# A nanobody against an Actinocorallia herbida anti-sigma regulatory factor

The surface this nanobody covers is a set of β-strands and an adjoining loop on the anti-sigma regulatory factor (Ser/Thr protein kinase) of Actinocorallia herbida. It mixes aromatic and aliphatic side chains with arginines and threonines. Every structure and binding effect described here comes from computation, not experiment.

Target sequence, possibly one domain of the protein: MTQDDLFLTLLASPATPGLARTLISQRLTKWNMTDILDNALIVASELLANAVEAAPGAELRLHLRHVQNPRGILFRVWDPSPRAPLPRATAALTLTSIDAAPEDAWDHGGGWGLPIVQSLSTACGHTPTPPKGKWVWSHLTS

Starting nanobody: QVQLQESGGGLVQPGGSLRLSCAASGTIANSFFMGWYRQAPGKERELVASIFDTDEAYYAESVEGRFTISRDNVKNTLYLQMNSLKPEDTAMYYCRDDTSKSWGQGTQVTVSS

This is the structural model for those sequences.
């Protein structure tokens, strides 16, 4: 792994977010990016929880990259599930927005955390990886 | 706010080749995910190929082995090399920067004898 990248393969389990938090903290401290550390940890927890829920027990891939111009990080999680995260407009989460872009009833508690990721990220999204799986990602700027 | 402009489309015989280009108005160094999509008449727009900032590439099954996506961060340009073209490849081809959610205007590819 390069000094600008952290790549991990982890099992989708309840313990995965805690391990990832430790490794992310160490890298952001090394990169002198503690100003965004709290937000990065929240985003990572939400993305990992989404991946664990989408593909329990599967292998996940994690990528944390130091980026420049502007200074920041890219954090992304790959899971093998073919289902994209349901997009949520933060202002559209009213009583009448439950069917805005439904795929399945995967959302057991009012959302899988993408609104929090959207509010904290400079940019975020998901990108399919044929033949299977997808990356769900966040770009945070310092 | 990256602006994207496709070029290189045209009419080609089955088995022929084309190279599509997508010129960006600014740097693509932080365009972490870029891709080519296509839309044939009466069909949904579909992903053809995507490429990471790390140059890892992914392809739809229908084009695997025939198409090659690449990017040049110095020229701020995304490419799609299309070989062994078939009539079913006929579509409007669009460039997308998934990071900024930007689309190009499209370039038509027509494969006809």
């Amino acid at each position: 792994m390069t000094q600008d990248d952290l790549f991990l393969t982890l099992l989708a389990s309840p313990a995965t977010p805690g391990l990832a938090r430790t490794l992310i903290s160490q890298r952001l401290t090394k990169w002198n990016m503690t100003d965004i550390l709290d937000n990065a940890l929240i985003v990572a927890s939400e993305l990992l929880a989404n991946a664990v829920e989408a593909a329990p027990g599967a292998e996940l891939r994690l990528h944390l990259r130091h980026v420049q111009n502007p200074r920041g990080i890219l954090f992304r999680v790959w899971d093998p599930s073919p289902r994209a995260p349901l997009p949520r407009a933060t202002a559209a989460l009213t009583l009448t927005s439950i069917d805005a872009a439904p795929e399945d009833a995967w959302d057991h508690g009012g959302g899988w955390g993408l609104p929090i990721v959207q509010s904290l990220s400079t940019a975020c999204g998901h990108t399919p990886t044929p033949p299977k799986g997808k990356w769900v990602w966040s770009h945070l700027t310092s | 706010q990256v602006q994207l402009q496709e070029s290189g489309g045209g009419l080609v015989q089955p088995g022929g080749s084309l190279r599509l280009s997508c010129a960006a108005s600014g740097t693509i160094a932080n365009s972490f995910f870029m891709g080519w999509y296509r839309q044939a008449p009466g069909k949904e727009r579909e992903l053809v190929a995507s490429i990471f900032d790390t140059d890892e590439a992914y392809y739809a099954e229908s084009v695997e082995g025939r198409f090659t996506i690449s990017r040049d961060n110095v020229k701020n340009t995304l490419y799609l090399q299309m070989n062994s073209l078939k009539p079913e490849d006929t579509a409007m081809y669009y460039c997308r920067d998934d990071t900024s959610k930007s689309w190009g205007q499209g370039t038509q590819v027509t494969v006809s004898s």

Numbering runs sequentially along each chain, with no antibody scheme. Each variant carries one or more swaps in the binder and is compared with the parent, the best design up to that point.

## 1. Phe32→Tyr

It would seem that Phe32→Tyr leaves predicted affinity lower. In the parent, this CDR1 ring rests against the target's Val67, Leu74 and His139, whereas the variant cannot be placed reliably. The added hydroxyl may be hard to accommodate on this largely nonpolar patch.

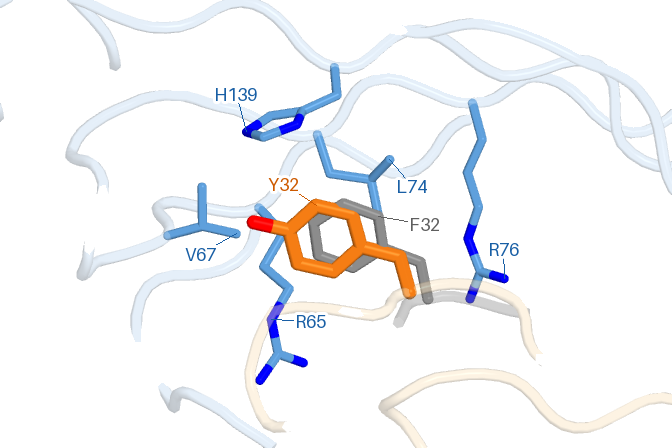
Phe32→Tyr near the target's Val67, Leu74 and His139, with the old side chain gray, the new one orange and target residues blue. Here and below, any dashes link polar atoms that lie close in one sampled model; a bond that most other predictions lack is treated as absent in the text.

## 2. Phe33→Met

With the parent as the baseline, Phe33→Met sharply lowers modelled affinity. Phe33 of CDR1 lies against the target's Arg76, Thr127 and Trp137, and with methionine no dependable binding mode emerges. A flexible chain, though hydrophobic, probably cannot replace a flat ring between an arginine and a tryptophan.

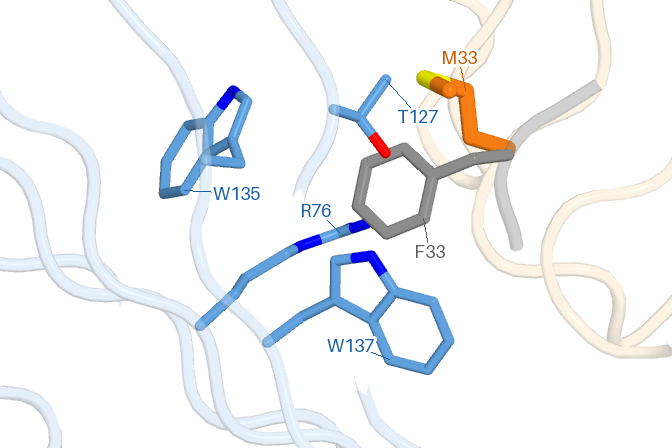
Phe33→Met laid onto the parent's pose, with the target's Arg76, Thr127, Trp135 and Trp137.

## 3. Asp53→Trp

In silico, the Asp53→Trp variant's affinity falls far below the parent's. Asp53 of CDR2 forms salt bridges with the target's Arg65 and Arg76, while the variant's placement is uncertain. Losing the negative charge and adding a bulky indole could both contribute.

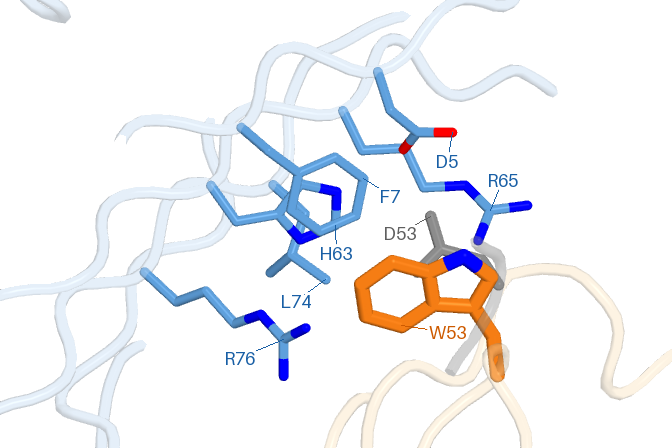
Asp53→Trp near the target's His63, Arg65 and Arg76.

## 4. Tyr58→Ser + Tyr59→Glu

With Tyr58→Ser + Tyr59→Glu, the binder is predicted to outperform the parent. Both positions are in CDR2. Ser58 keeps the tyrosine's contact with the target's Thr129, and Glu59 grazes the target's Pro130 and Pro131, where Tyr59 only brushed Pro130.

The binder also shifts. Its Ser50 gains a hydrogen bond to the backbone of the target's Pro128, its Phe52 moves from the target's Trp135 to His63 and Arg65, and its Asp53 loses the salt bridge to the target's Arg76. Shedding two large rings may permit a better fit, but neither swap can be credited alone. This variant becomes the parent.

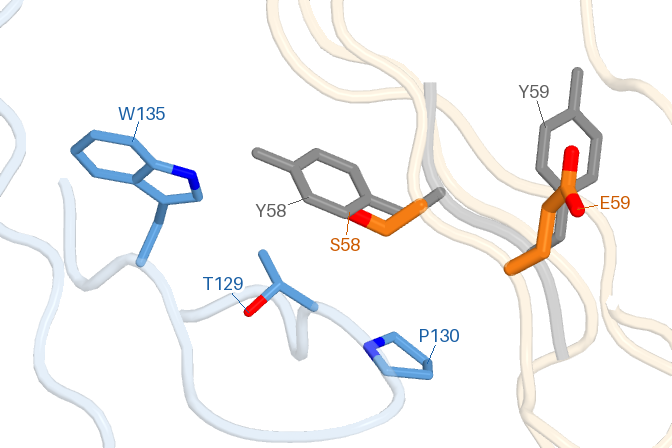
Tyr58→Ser + Tyr59→Glu beside the target's Thr129, Pro130 and Trp135.

## 5. Ala57→Thr

Here Ala57→Thr greatly reduces predicted binding. Ala57 of CDR2 has no stable contact with the target, yet the variant finds no reliable position. The contacts do not explain this, though a β-branched side chain might disturb the loop's shape.

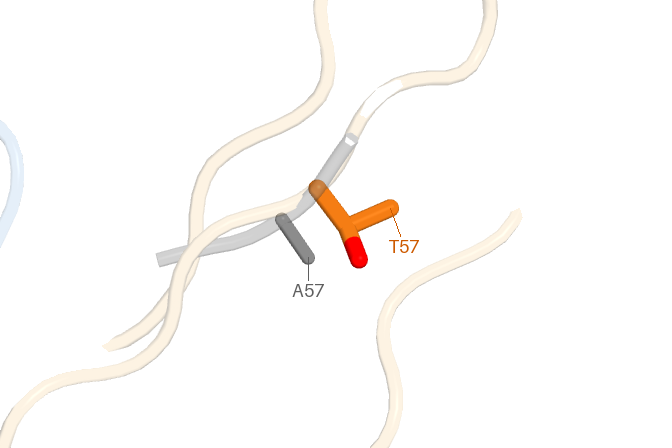
Ala57→Thr, with no target residue close enough to be drawn.

## 6. Glu56→Trp

Taken on its own, Glu56→Trp appears to disfavor binding in the model. Glu56 of CDR2 makes a salt bridge with the target's Arg76 and a hydrogen bond to its Trp135. The tryptophan instead leans on the target's Met1, Phe7 and His63.

The binder's Asp55 gains a salt bridge to the target's Arg65, but its Phe33, Ser50 and Ser58 lose their contacts with the target's Trp135, Pro128 and Thr129, respectively. The new interactions apparently do not make up for the old.

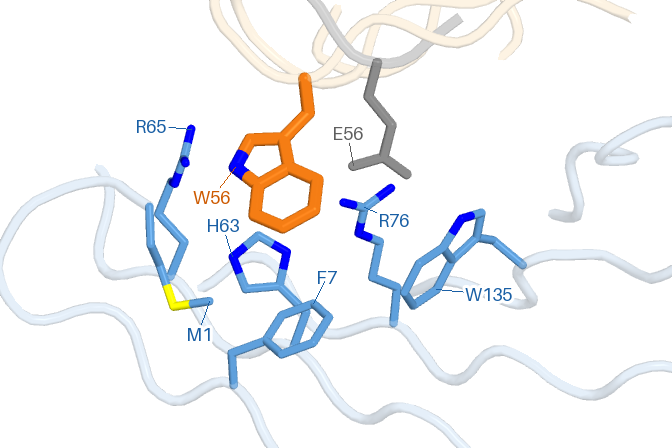
Glu56→Trp among the target's Met1, Phe7, His63, Arg76 and Trp135.

## 7. Phe32→Lys

Phe32→Lys would seem to leave predicted affinity much lower. The ring's contacts with the target's Val67, Leu74 and His139 give way to an unresolved binding mode. A long, positive side chain is plausibly a poor match for a mostly nonpolar patch near the target's Arg65.

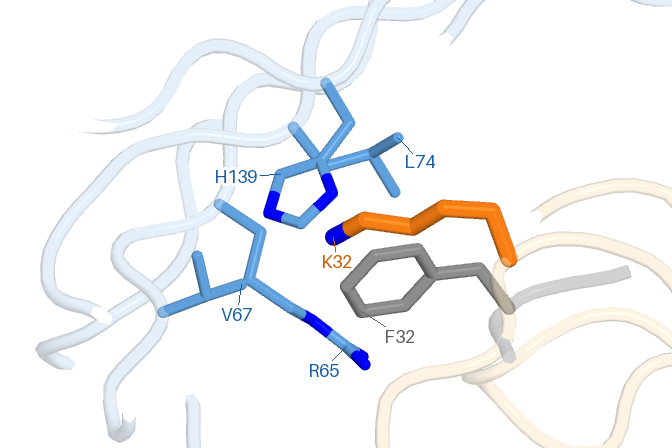
Phe32→Lys laid onto the parent's pose, with the target's Arg65, Val67, Leu74 and His139.

## 8. Phe33→His + Arg96→Gln

Against the parent, Phe33→His + Arg96→Gln lowers computed affinity steeply. In this parent, Phe33 touches the target's Arg76, Thr127, Trp135 and Trp137, and Arg96 of CDR3 pairs with the target's Asp107. The variant cannot be positioned with confidence. It makes the ring smaller and more polar while also removing a charge, and the two effects cannot be separated.

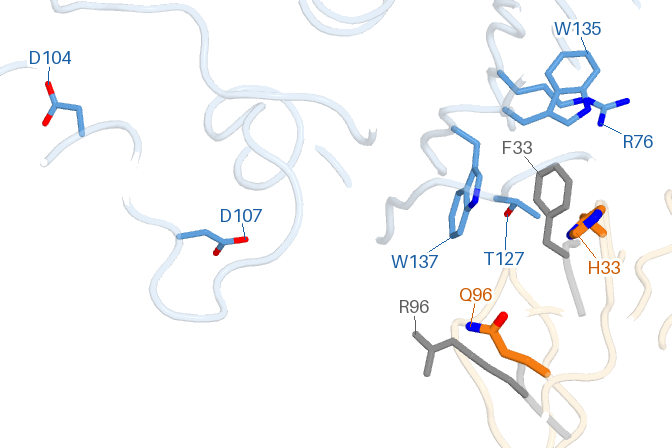
Phe33→His + Arg96→Gln with the target's Arg76, Asp107, Trp135 and Trp137.

## 9. Phe33→Trp + Phe52→His

In silico, affinity declines heavily for the Phe33→Trp + Phe52→His variant. The parent's Phe52 sits against the target's His63, Arg65, Leu74 and Arg76, the last of which also meets the binder's Phe33. No trustworthy complex results once both change. Tryptophan may be too large, or histidine too polar beside the leucine, or both.

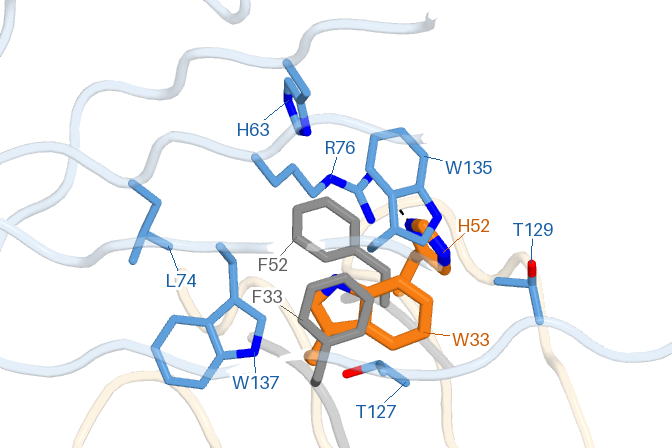
Phe33→Trp + Phe52→His near the target's His63, Leu74, Arg76 and Trp137.

## 10. Asn30→Pro

With Asn30→Pro, the binder is expected to outperform the parent. Asn30 of CDR1 hydrogen-bonds to the backbone of the target's Asn69. Proline gives that up and nestles against the target's Val67, Asn69, Pro70 and His139. Nonpolar contact may be worth more here than an exposed hydrogen bond, and proline may also stiffen the loop. The swap is carried forward.

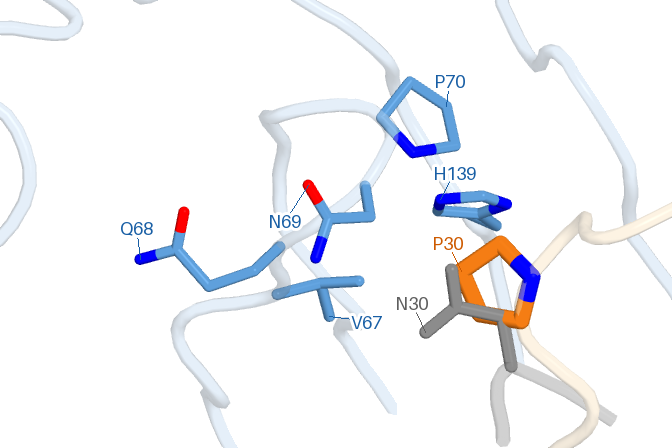
Asn30→Pro beside the target's Val67, Asn69, Pro70 and His139.

## 11. Phe33→Pro

Here Phe33→Pro cuts predicted binding drastically. Where phenylalanine reaches the target's Arg76, Thr127, Trp135 and Trp137, proline only skims Thr127 and Trp137. The binder's Pro30 also comes away from the target's Val67, Asn69 and Pro70. This suggests that the aromatic ring both fills its own site and helps seat the rest of CDR1.

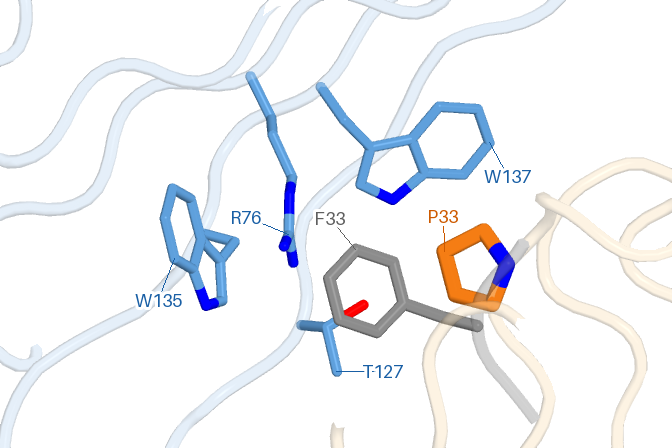
Phe33→Pro with the target's Arg76, Thr127, Trp135 and Trp137.

## 12. Phe33→Pro + Lys101→Asn

Taken together, Phe33→Pro + Lys101→Asn appear to strongly disfavor modelled binding. Besides removing the ring, the variant shortens Lys101 of CDR3, which hydrogen-bonds to the backbone of the target's Cys124. Its placement is unreliable. Phe33→Pro already causes a large predicted loss alone, so little can be inferred about the lysine.

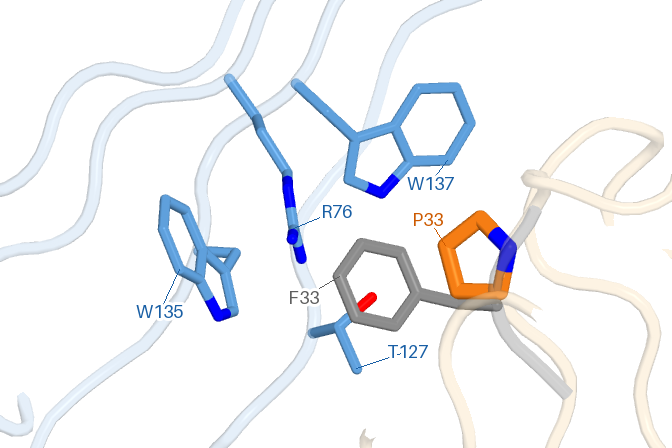
The Phe33→Pro swap of this variant, near the target's Arg76, Thr127, Trp135 and Trp137.

## 13. Ser58→Arg + Asp98→Ala

It would seem that Ser58→Arg + Asp98→Ala leaves computed affinity far lower. In the parent, Ser58 touches the target's Thr129 and Asp98 of CDR3 hydrogen-bonds to the target's Thr127. The variant has no well-defined binding mode. Either a new positive charge facing an arginine-bearing surface or the missing hydrogen bond could be responsible.

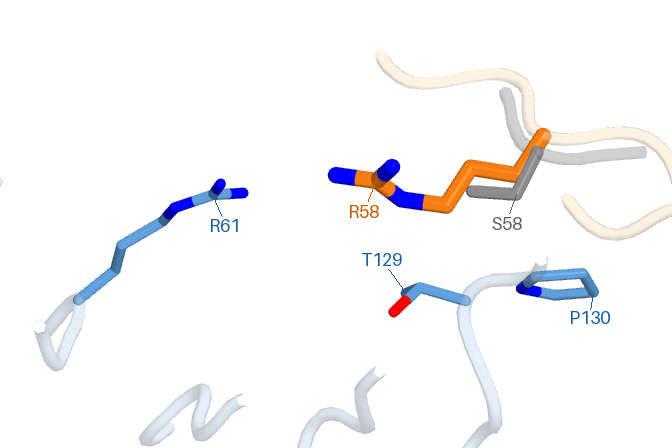
Ser58→Arg laid onto the parent's pose, with the target's Arg61, Thr129 and Pro130.

## 14. Phe52→Leu

With the parent as the baseline, Phe52→Leu lowers predicted affinity. Leucine abandons the ring's site at the target's His63, Arg65, Leu74 and Arg76 and meets the target's Trp135 instead.

The charges rearrange too. The binder's Asp53 picks up packing with the target's Arg65 and a salt bridge to Arg76, while its Glu56 switches from the target's Arg76 to Arg61. The binder's Pro30 loses the target's His139. An aromatic face probably suits the flat histidine and arginine groups better than a branched chain does.

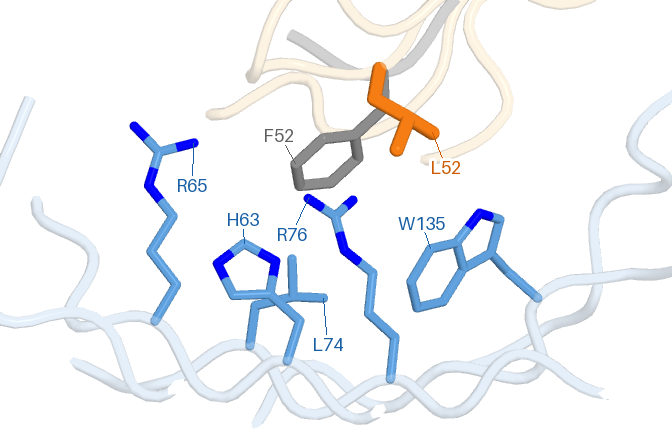
Phe52→Leu among the target's His63, Arg65, Leu74, Arg76 and Trp135.

## 15. Phe32→Ser

In silico, the Phe32→Ser variant's affinity improves over the parent's. Serine gives up the ring's packing on the target's Val67 and Leu74 and only lightly meets His139, and the binder's Pro30 leaves the target's Val67, Asn69 and Pro70.

In exchange, the binder's Ser31 hydrogen-bonds to the target's Arg65 and, through its backbone, to His139. A small side chain may let CDR1 settle into this arrangement, which the larger tyrosine and lysine, tried on earlier parents, presumably would not. This variant becomes the parent.

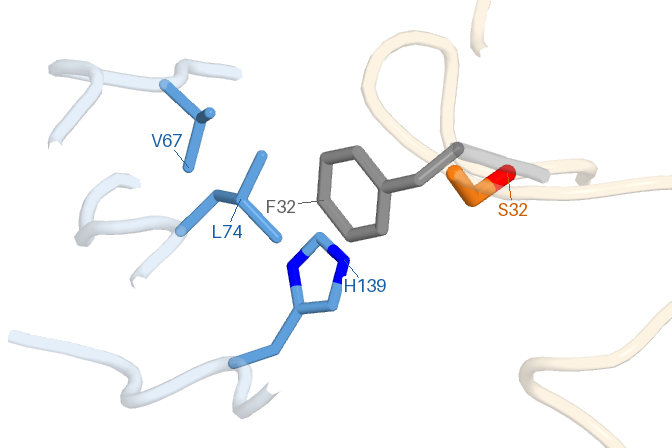
Phe32→Ser beside the target's Val67, Leu74 and His139.

## 16. Arg96→Val

With Arg96→Val, the binder is predicted to underperform the parent. In this parent Arg96 has no lasting contact with the target, and valine makes none either. The binder's Ser50 even gains a hydrogen bond to the backbone of the target's Pro128, so the contacts leave the loss unexplained.

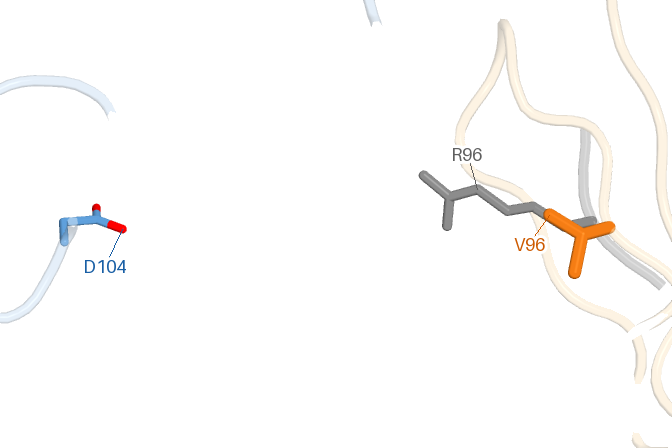
Arg96→Val near the target's Asp104.

## The best design and what the target favors

The best design is variant 15, carrying Asn30→Pro + Phe32→Ser + Tyr58→Ser + Tyr59→Glu. It is predicted to bind far better than the starting nanobody, with a confidently modelled interface.

Final sequence: QVQLQESGGGLVQPGGSLRLSCAASGTIAPSSFMGWYRQAPGKERELVASIFDTDEASEAESVEGRFTISRDNVKNTLYLQMNSLKPEDTAMYYCRDDTSKSWGQGTQVTVSS

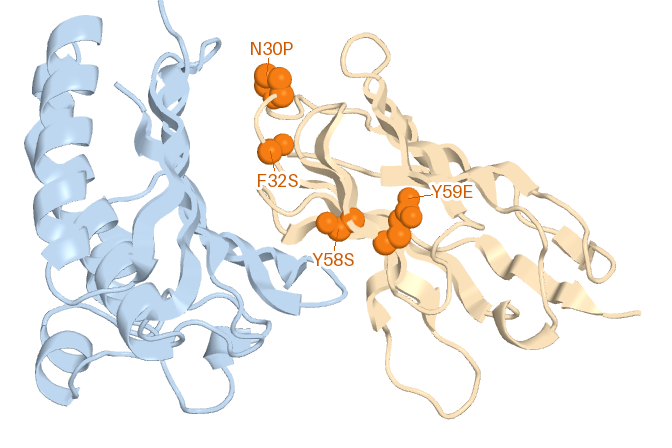
The final complex, with the target pale blue, the binder pale orange and the side chains that differ from the start as orange spheres.

The predictions favor two phenylalanines at the center of the binder's interface: Phe33 on the target's Thr127, Trp135 and Trp137, and Phe52 on its His63, Leu74 and Arg76. Beside them, they favor acidic side chains, with the binder's Asp53 and Glu56 pairing with the target's Arg65 and Arg76, respectively.

In CDR1, the models prefer proline at 30 and a small serine at 32, with Ser31 supplying hydrogen bonds. Near the target's proline-rich loop, they prefer the binder's Ser58 with Glu59 to the original tyrosines, while its Leu47 and Glu61 touch that loop from the framework. The binder's Asp98 and Lys101 hydrogen-bond to the target's Thr127 and Cys124 backbone, though neither was varied alone.

On these predictions, avoid replacing either central phenylalanine, trading the acids at binder positions 53 and 56 for tryptophan, or putting tyrosine or lysine at 32. The binder's Ala57 and Arg96 are also best kept, even without steady contact with the target.